# A nanobody against a YgjP-like metallopeptidase domain

The target is a YgjP-like metallopeptidase domain-containing protein, and the sequence used here may be just one domain of it. The site is a patch of helices and loops, engaged by a 116-residue nanobody (VHH). All structures and binding effects described here are computed predictions, not measurements.

Target sequence: MKKSATPDWEPLEETVPFDLFKAEVQAWAQRLEVTPHEIHLRPMKRKWASCSSRGRLTFDTELLRQPAEFRREVIVHELLHLKVPNHGPLFKALLRAYLASDS

Starting nanobody: QVQLQESGGGLVQAGGSLRLSCVASGRTSSIIVMVWFRQAPGKERKFVAAIVGDAIIYAESVKGRFTISRDNAKNTVHLQMNSLKPEDTAVYYCHSETKDPDDDYWGKGTQVTVSS

Numbering runs sequentially along each chain and follows no antibody scheme.

At the start, the nanobody's Ile32 and Val33 in CDR1 rest on target Pro85, while its Val35, Phe47 and Ala50 gather around target Leu90. Nanobody Phe37, His95 and Trp106 meet target Pro89. In CDR2, Ile57 lies against target Lys83 and Leu94. In CDR3, Glu97 hydrogen-bonds to the backbone of target Leu90, and the backbone of Thr98 bonds to target Asn86. Framework Glu44 forms a salt bridge with target Arg96.

Each step makes one or more substitutions in the template, meaning the best design so far, and is compared with it. Only an improvement replaces the template.

## CDR2 and CDR3 on either side of the site

Step 1 combines I57V, T98M and K99A, and is predicted to be damaging. In the template, the nanobody's Ile57 covers target Lys83 and Leu94, the Thr98 backbone bonds to target Asn86, and Lys99 grazes that same asparagine. The variant has no reliable pose, so its contacts cannot be read. A shorter side chain at 57 or a disturbed CDR3 could be responsible.

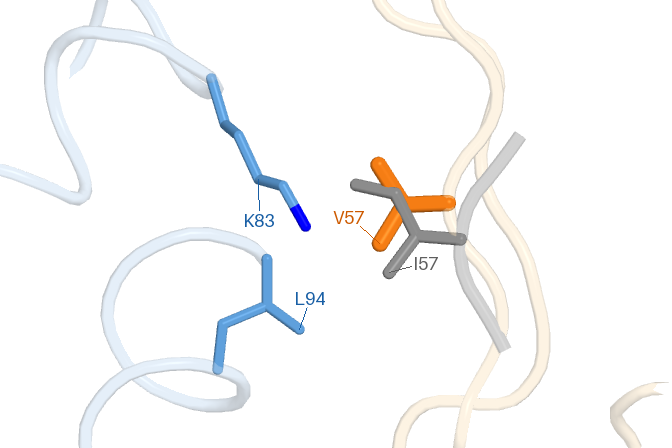
The I57V substitution near target Lys83 and Leu94, with the old side chain in gray, the new one in orange and target residues in blue. Dashes in these pictures mark polar contacts in a single prediction; the description keeps to bonds found in a majority of the models.

Step 2 introduces A55Q and D104W, a pair predicted to be advantageous. In CDR3, Asp104 hardly reaches target Pro89, whereas Trp104 lies against both Gly88 and Pro89. Glycine and proline offer a shallow surface that a flat aromatic ring can plausibly cover. In CDR2, Ala55 has no lasting contact, and Gln55 just brushes target Leu82 and Lys83. The nanobody's Lys99 also gains a backbone hydrogen bond to target Asn86. Neither substitution is tried alone, and both enter the template.

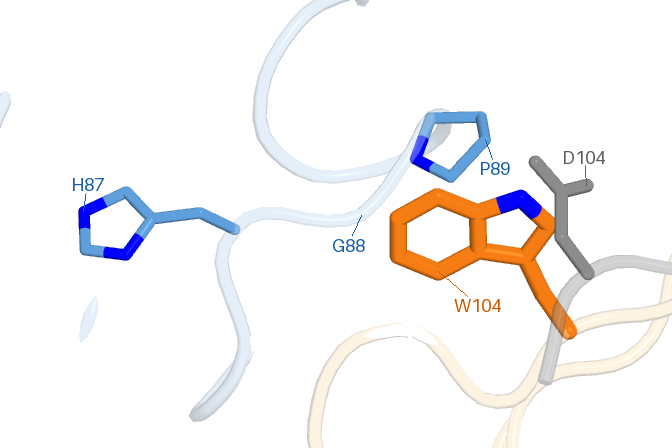
The D104W substitution beside target His87, Gly88 and Pro89.

Step 3 makes I57K alone, and the prediction is that it is severely damaging. The template's Ile57 rests on target Leu94, and with lysine there the complex has no dependable pose. Putting a flexible, charged side chain in place of a branched hydrophobic one may weaken that contact in this background.

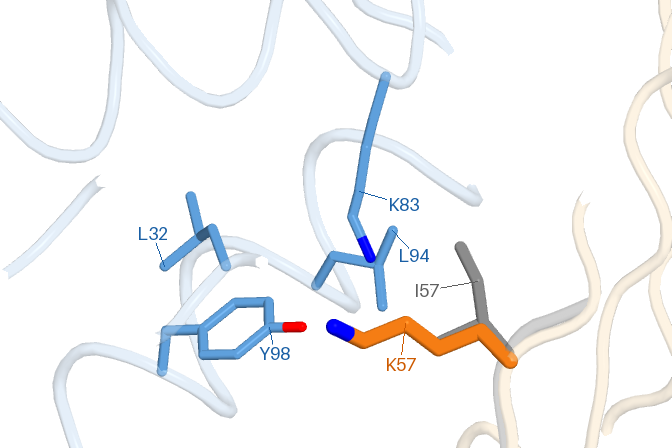
The I57K variant laid onto the earlier design's pose, with target Leu32, Lys83, Leu94 and Tyr98.

## CDR1 and CDR2 around the Val84–Pro85 loop

In step 4, I32F, V33A and I57K together are predicted to be advantageous. In CDR1, Ile32 meets only target Pro85, but Phe32 spreads over Val84, Pro85 and Leu90. Position 33 stays at the fringe of target Leu90 as either valine or alanine. Lys57 keeps the contact with target Leu94 and adds Tyr98, probably through the hydrocarbon part of its side chain.

The surroundings shift too. Nanobody Gln55 gains a hydrogen bond to the backbone of target Glu33, and Val52 takes up contact with target Leu90 as Phe47 and Ala50 release it. Phe47 gains target Ala93, and the Lys99 bond to target Asn86 is lost. Set beside step 3, this suggests that the effect of Lys57 depends on what CDR1 carries. All three substitutions go into the template.

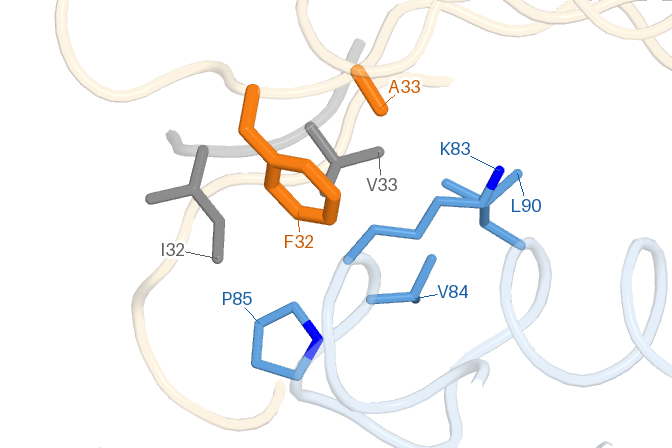
The I32F and V33A substitutions facing target Lys83, Val84, Pro85 and Leu90.

Step 5 applies F32I, A33V and Q55I, which are predicted to be severely damaging. Nanobody position 32 falls back to touching target Pro85 alone, while position 33 remains marginal. Ile55 makes no lasting contact, giving up the hydrogen bonds from Gln55 to target Lys83 and the Glu33 backbone. Lys57 gains a hydrogen bond to target Tyr98 but leaves Leu94. The variant also restores the CDR1 that accompanied Lys57 in step 3, so that pairing may contribute.

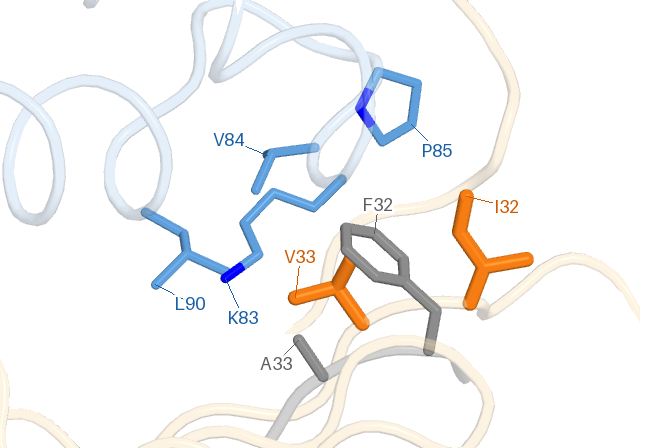
The F32I and A33V substitutions near target Lys83, Val84, Pro85 and Leu90.

The substitutions in step 6 are V35F and P101L, and their predicted effect is strongly damaging. The nanobody's Val35 sits against target Leu90, while Pro101 in CDR3 has no regular partner. No trustworthy pose emerges. Phenylalanine may be too large for the space around target Leu90, although losing the proline could also alter the shape of CDR3.

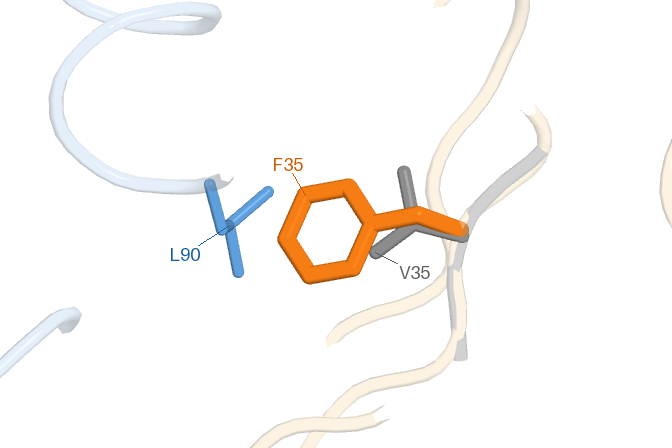
The V35F variant laid onto the earlier design's pose, next to target Leu90.

## The CDR loops along Lys83 to Leu94

Step 7, D100T, is predicted to be tolerated, with essentially no change. Asp100 in CDR3 only skims target Asn86, and Thr100 bonds to it through its own backbone. Such a bond needs no particular side chain, and it brings no evident benefit here. The template keeps Asp100.

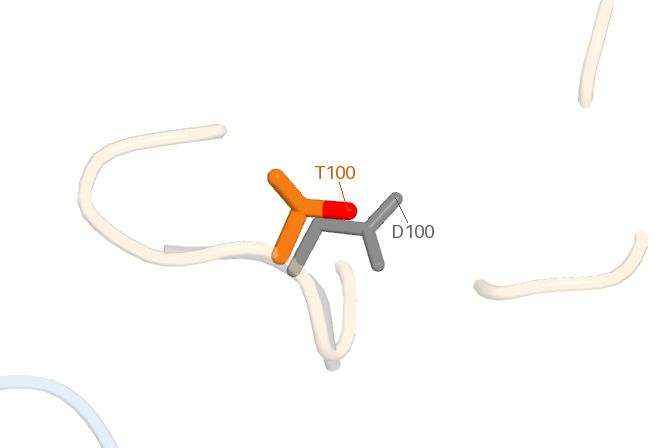
The D100T substitution, with no target residue close enough to be drawn.

Step 8 pairs Q55E with K99N and comes out as damaging in the prediction. The template's Gln55 hydrogen-bonds to target Lys83 and the Glu33 backbone. Glu55 forms a salt bridge with Lys83, but it also brings a negative charge close to Glu33, and that repulsion may outweigh the attraction. Asn99 loses the faint contact of Lys99 with target Pro85. Nanobody Phe32 and Glu97 both stop packing against target Leu90, while Asp102 gains a backbone bond to target Asn86.

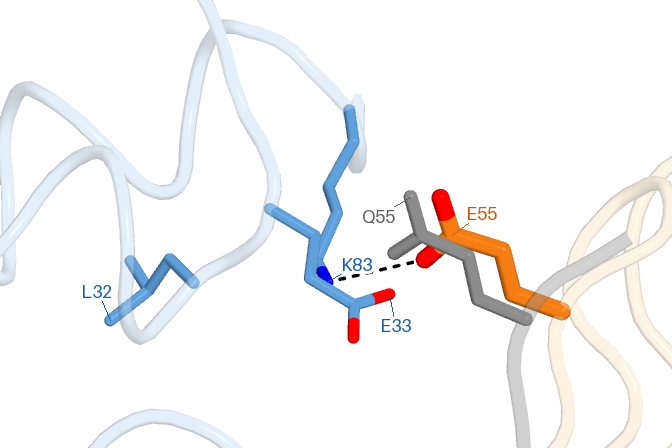
The Q55E substitution among target Leu32, Glu33 and Lys83.

With A33R, step 9 is predicted to be severely damaging. The nanobody's Ala33 lies just within reach of target Leu90, and the arginine variant yields no reliable pose. A long, charged side chain probably has no room beside this hydrophobic patch, so even a position with little contact can be tightly constrained.

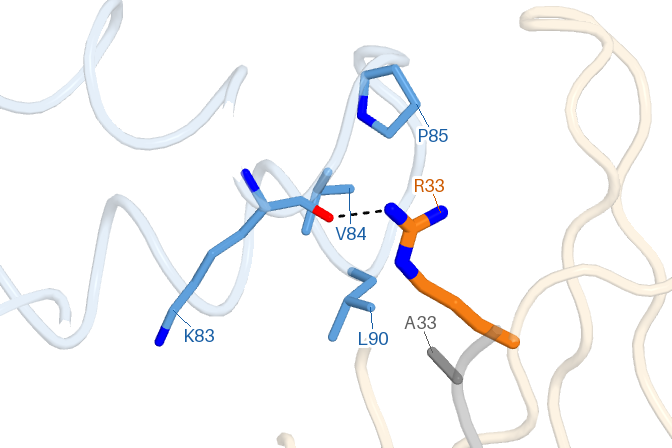
The A33R substitution with target Lys83, Val84, Pro85 and Leu90.

Step 10 tries D100A, which is predicted to be tolerated and leaves the design about level. Like threonine, alanine replaces the glancing contact of nanobody Asp100 with a backbone hydrogen bond to target Asn86. The side chain here appears to matter little, and the template is unchanged.

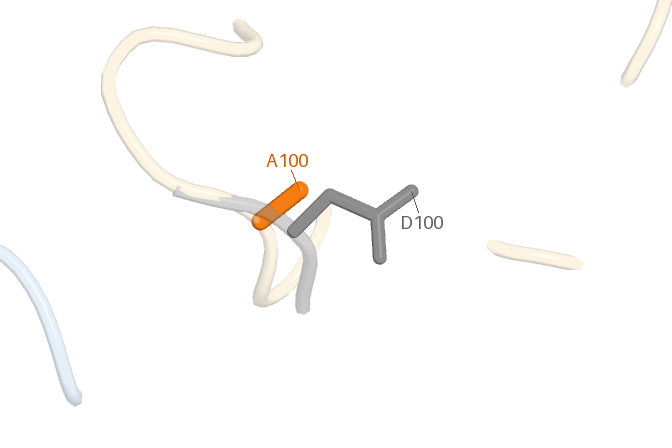
The D100A substitution, with no target residue near enough to appear.

In step 11, H95Y is predicted to be tolerated, with no clear gain or loss. His95 at the base of CDR3 rests on target Pro89. Tyr95 keeps that contact, extends to target Leu90 and hydrogen-bonds to its backbone. However, nanobody Glu97 loses its own bond and packing with Leu90, and Phe32 also loses touch with it. Glu97 and the Asp102 backbone bond to target Asn86 instead. The tyrosine seems mainly to redistribute contacts, and His95 stays.

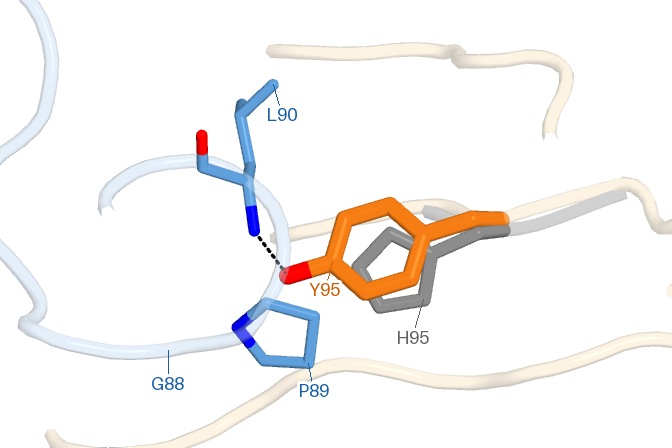
The H95Y substitution beside target Gly88, Pro89 and Leu90.

Step 12 brings together F32L, V52P and D102H, and the set is predicted to be highly damaging. In the template, Phe32 covers target Val84, Pro85 and Leu90, Val52 also meets Leu90, and Asp102 has no persistent contact. The variant cannot be placed with confidence. Proline could distort CDR2 and leucine offers less surface than phenylalanine, but the causes cannot be separated.

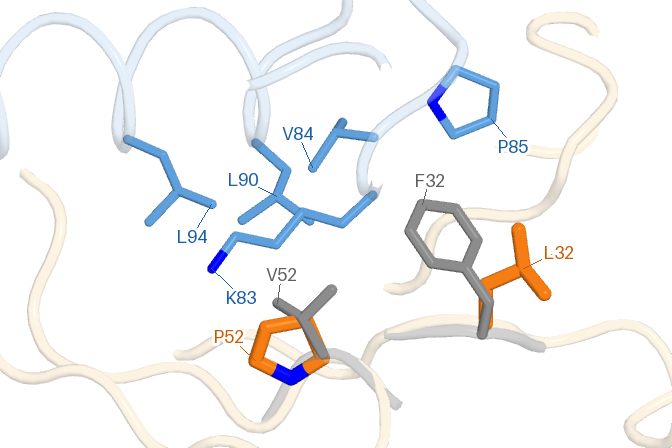
The variant carrying F32L and V52P laid onto the earlier design's pose, with target Lys83, Val84, Pro85, Leu90 and Leu94.

For step 13 the substitution is W104Y, predicted to be tolerated with little difference either way. The nanobody's Trp104 lies over target Asn86, Gly88 and Pro89. Tyr104 gives up Asn86, still covers the other two, and adds a hydrogen bond to the Gly88 backbone. Either aromatic ring seems to suit this surface, and the template retains tryptophan.

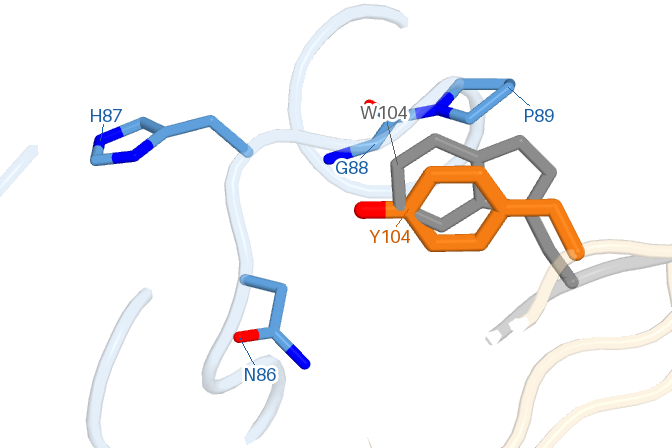
The W104Y substitution over target Asn86, His87, Gly88 and Pro89.

Step 14 combines F32I and K57F, with a damaging result predicted. Ile32 again reaches only target Pro85, losing Val84 and Leu90. Phe57 keeps the contacts of Lys57 with target Leu94 and Tyr98 and adds Lys83, but nanobody Gln55 loses its bond to the backbone of target Glu33. The extra packing in CDR2 apparently fails to offset these losses.

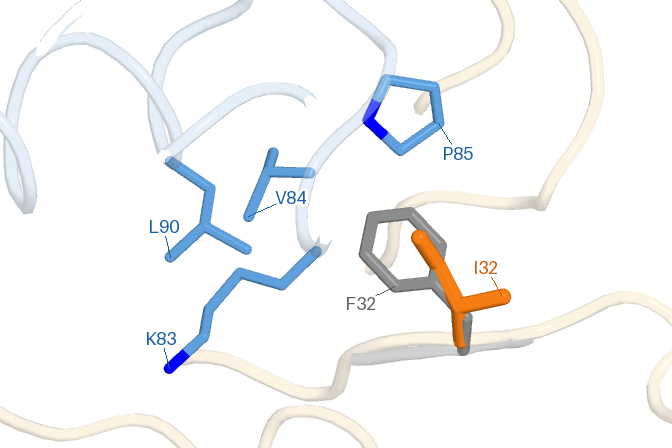
The F32I substitution facing target Lys83, Val84, Pro85 and Leu90.

## CDR2 and the target's Leu32–Val34 segment

Step 15 makes the single substitution Q55W, which is predicted to be advantageous. The template's Gln55 offers hydrogen bonds to target Lys83 and the Glu33 backbone. Trp55 hydrogen-bonds to the backbone at target Leu32 and Glu33, and packs against Glu33, Val34, Lys83 and Leu94. Its large ring bridges two stretches of the target chain while retaining a hydrogen-bond donor, which probably explains the gain.

Nearby, nanobody Lys57 leaves target Tyr98 and bonds to the Leu32 backbone. Target Leu90 is again covered by the nanobody's Phe47 and Ala50, in place of Phe32 and Val52. Trp55 joins the template.

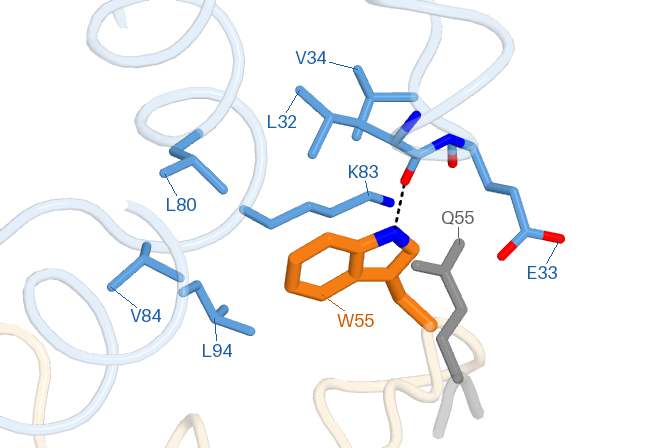
The Q55W substitution among target Leu32, Glu33, Val34, Leu80, Lys83, Val84 and Leu94.

Step 16 applies W55A and K57I, and the prediction is severely damaging. Ala55 keeps none of the tryptophan's contacts. Ile57 still touches target Leu94 but cannot make the lysine's salt bridge with target Glu33 or its bond to the Leu32 backbone. Farther away, nanobody Phe47, Ala50 and Glu97 lose contacts with target Ala93, Leu90 and Asn86, respectively. The two CDR2 residues together appear to anchor this edge of the interface.

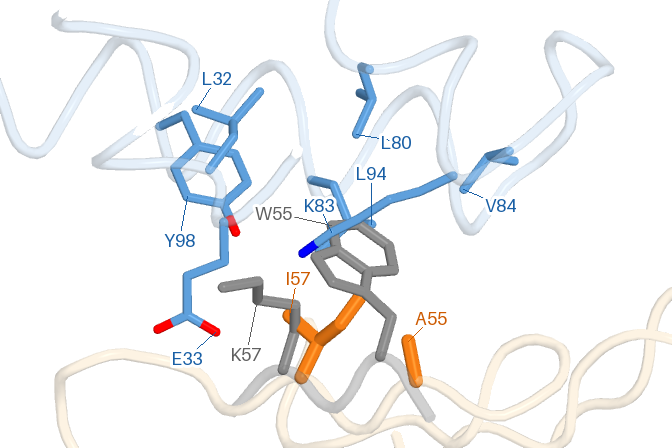
The W55A and K57I substitutions with target Leu32, Glu33, Leu80, Lys83, Val84, Leu94 and Tyr98.

## CDR3 at Asn86 and Leu90, and the flanking loops

Step 17 reverses a charge with E97K, which is predicted to be severely damaging. The nanobody's Glu97 hydrogen-bonds to target Asn86 and to the backbone of Leu90, near the start of a helix. Exposed backbone NH groups at such places favor an acceptor like carboxylate. Lysine cannot fill that role, which may be why the variant has no dependable pose.

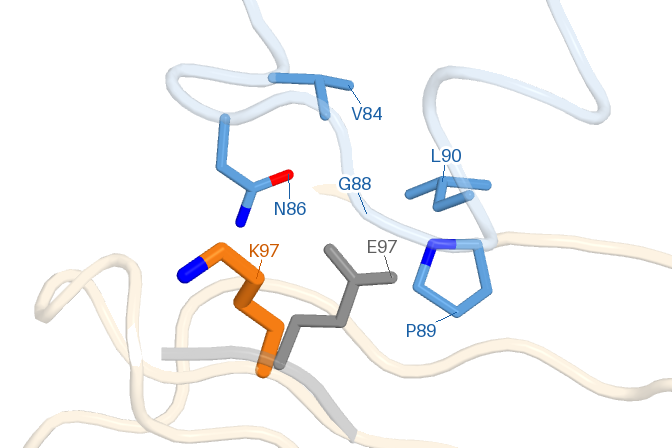
The E97K variant laid onto the earlier design's pose, with target Val84, Asn86, Gly88, Pro89 and Leu90.

In step 18, E97K is accompanied by T98I, and the pair is predicted to be strongly damaging. The template's Thr98 bonds to target Asn86 through its backbone, next to the bonds made by Glu97. Again no reliable pose is found. Isoleucine does not rescue the charge reversal, and its own effect remains unknown.

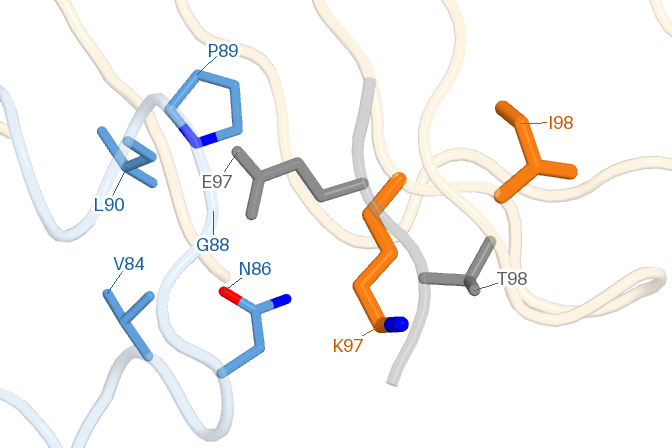
The variant carrying E97K and T98I laid onto the earlier design's pose, near target Val84, Asn86, Gly88, Pro89 and Leu90.

Step 19 combines F32G, K57R and E97D, and is predicted to be tolerated, ending about even with the template. Gly32 loses the packing of Phe32 on target Val84 and Pro85. Arg57 keeps the bond to the target's Leu32 backbone and the salt bridge with Glu33. It also packs on Glu33 and hydrogen-bonds to Tyr98, while leaving Leu94. Asp97 retains the bond to target Asn86 but not the one to Leu90, and nanobody Trp55 loses its contacts with target Glu33.

The contacts do not fully explain why so many losses cost so little. Arginine may compensate, and Phe32 is evidently dispensable in this combination. The template stays as it is.

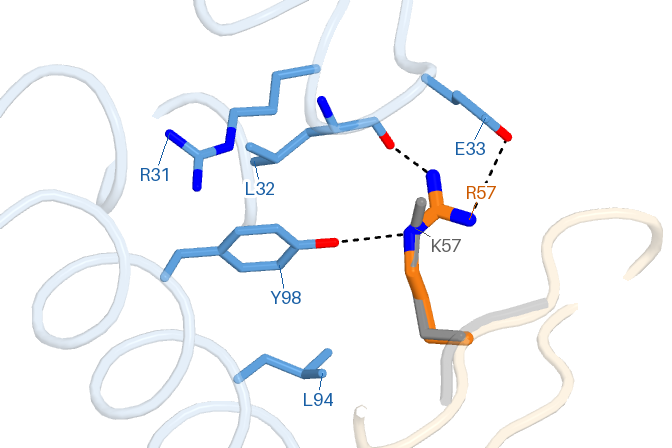
The K57R substitution near target Arg31, Leu32, Glu33, Leu94 and Tyr98.

## The whole interface

The best design overall is the one from step 15, carrying I32F, V33A, A55W, I57K and D104W relative to the start. It is predicted to be far better than the starting nanobody, and its interface is modelled with confidence.

Final nanobody: QVQLQESGGGLVQAGGSLRLSCVASGRTSSIFAMVWFRQAPGKERKFVAAIVGDWIKYAESVKGRFTISRDNAKNTVHLQMNSLKPEDTAVYYCHSETKDPDDWYWGKGTQVTVSS

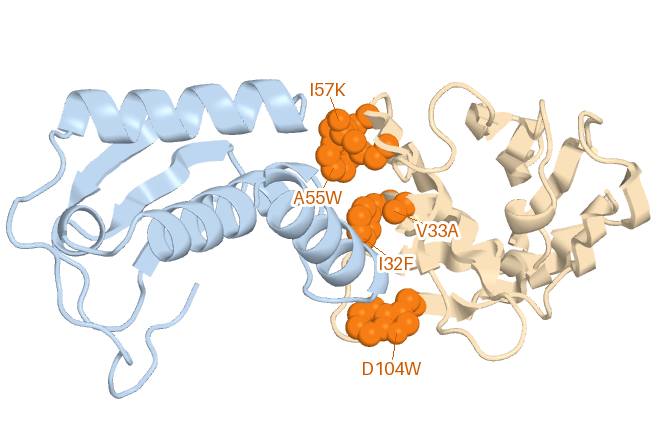
The whole final complex, with the target in pale blue, the nanobody in pale orange and the side chains that differ from the start as orange spheres.

The predictions favor a hydrophobic center over the target helix bearing Pro89, Leu90, Ala93 and Leu94. The nanobody supplies this with compact side chains at 35 and 50 and rings at 37, 47, 95 and 106. Tryptophan or tyrosine at 104 extends the cover to target Gly88. Phenylalanine at 32 suits target Val84 and Pro85, although glycine is tolerated alongside Arg57 and Asp97.

At the edge around target Glu33, the predictions favor tryptophan at nanobody position 55, the only substitution that improves the design on its own. A long, positive side chain at 57 complements it, though lysine is predicted to fare badly when CDR1 retains Ile32 and Val33. In CDR3, they favor an acidic residue at 97 and a backbone placed to bond with target Asn86, while position 100 is permissive.

The clearest things to avoid are arginine at nanobody position 33 and lysine at 97. On weaker evidence from combined substitutions, the predictions also disfavor a negative charge at 55, a bulky ring at 35 and proline at 52.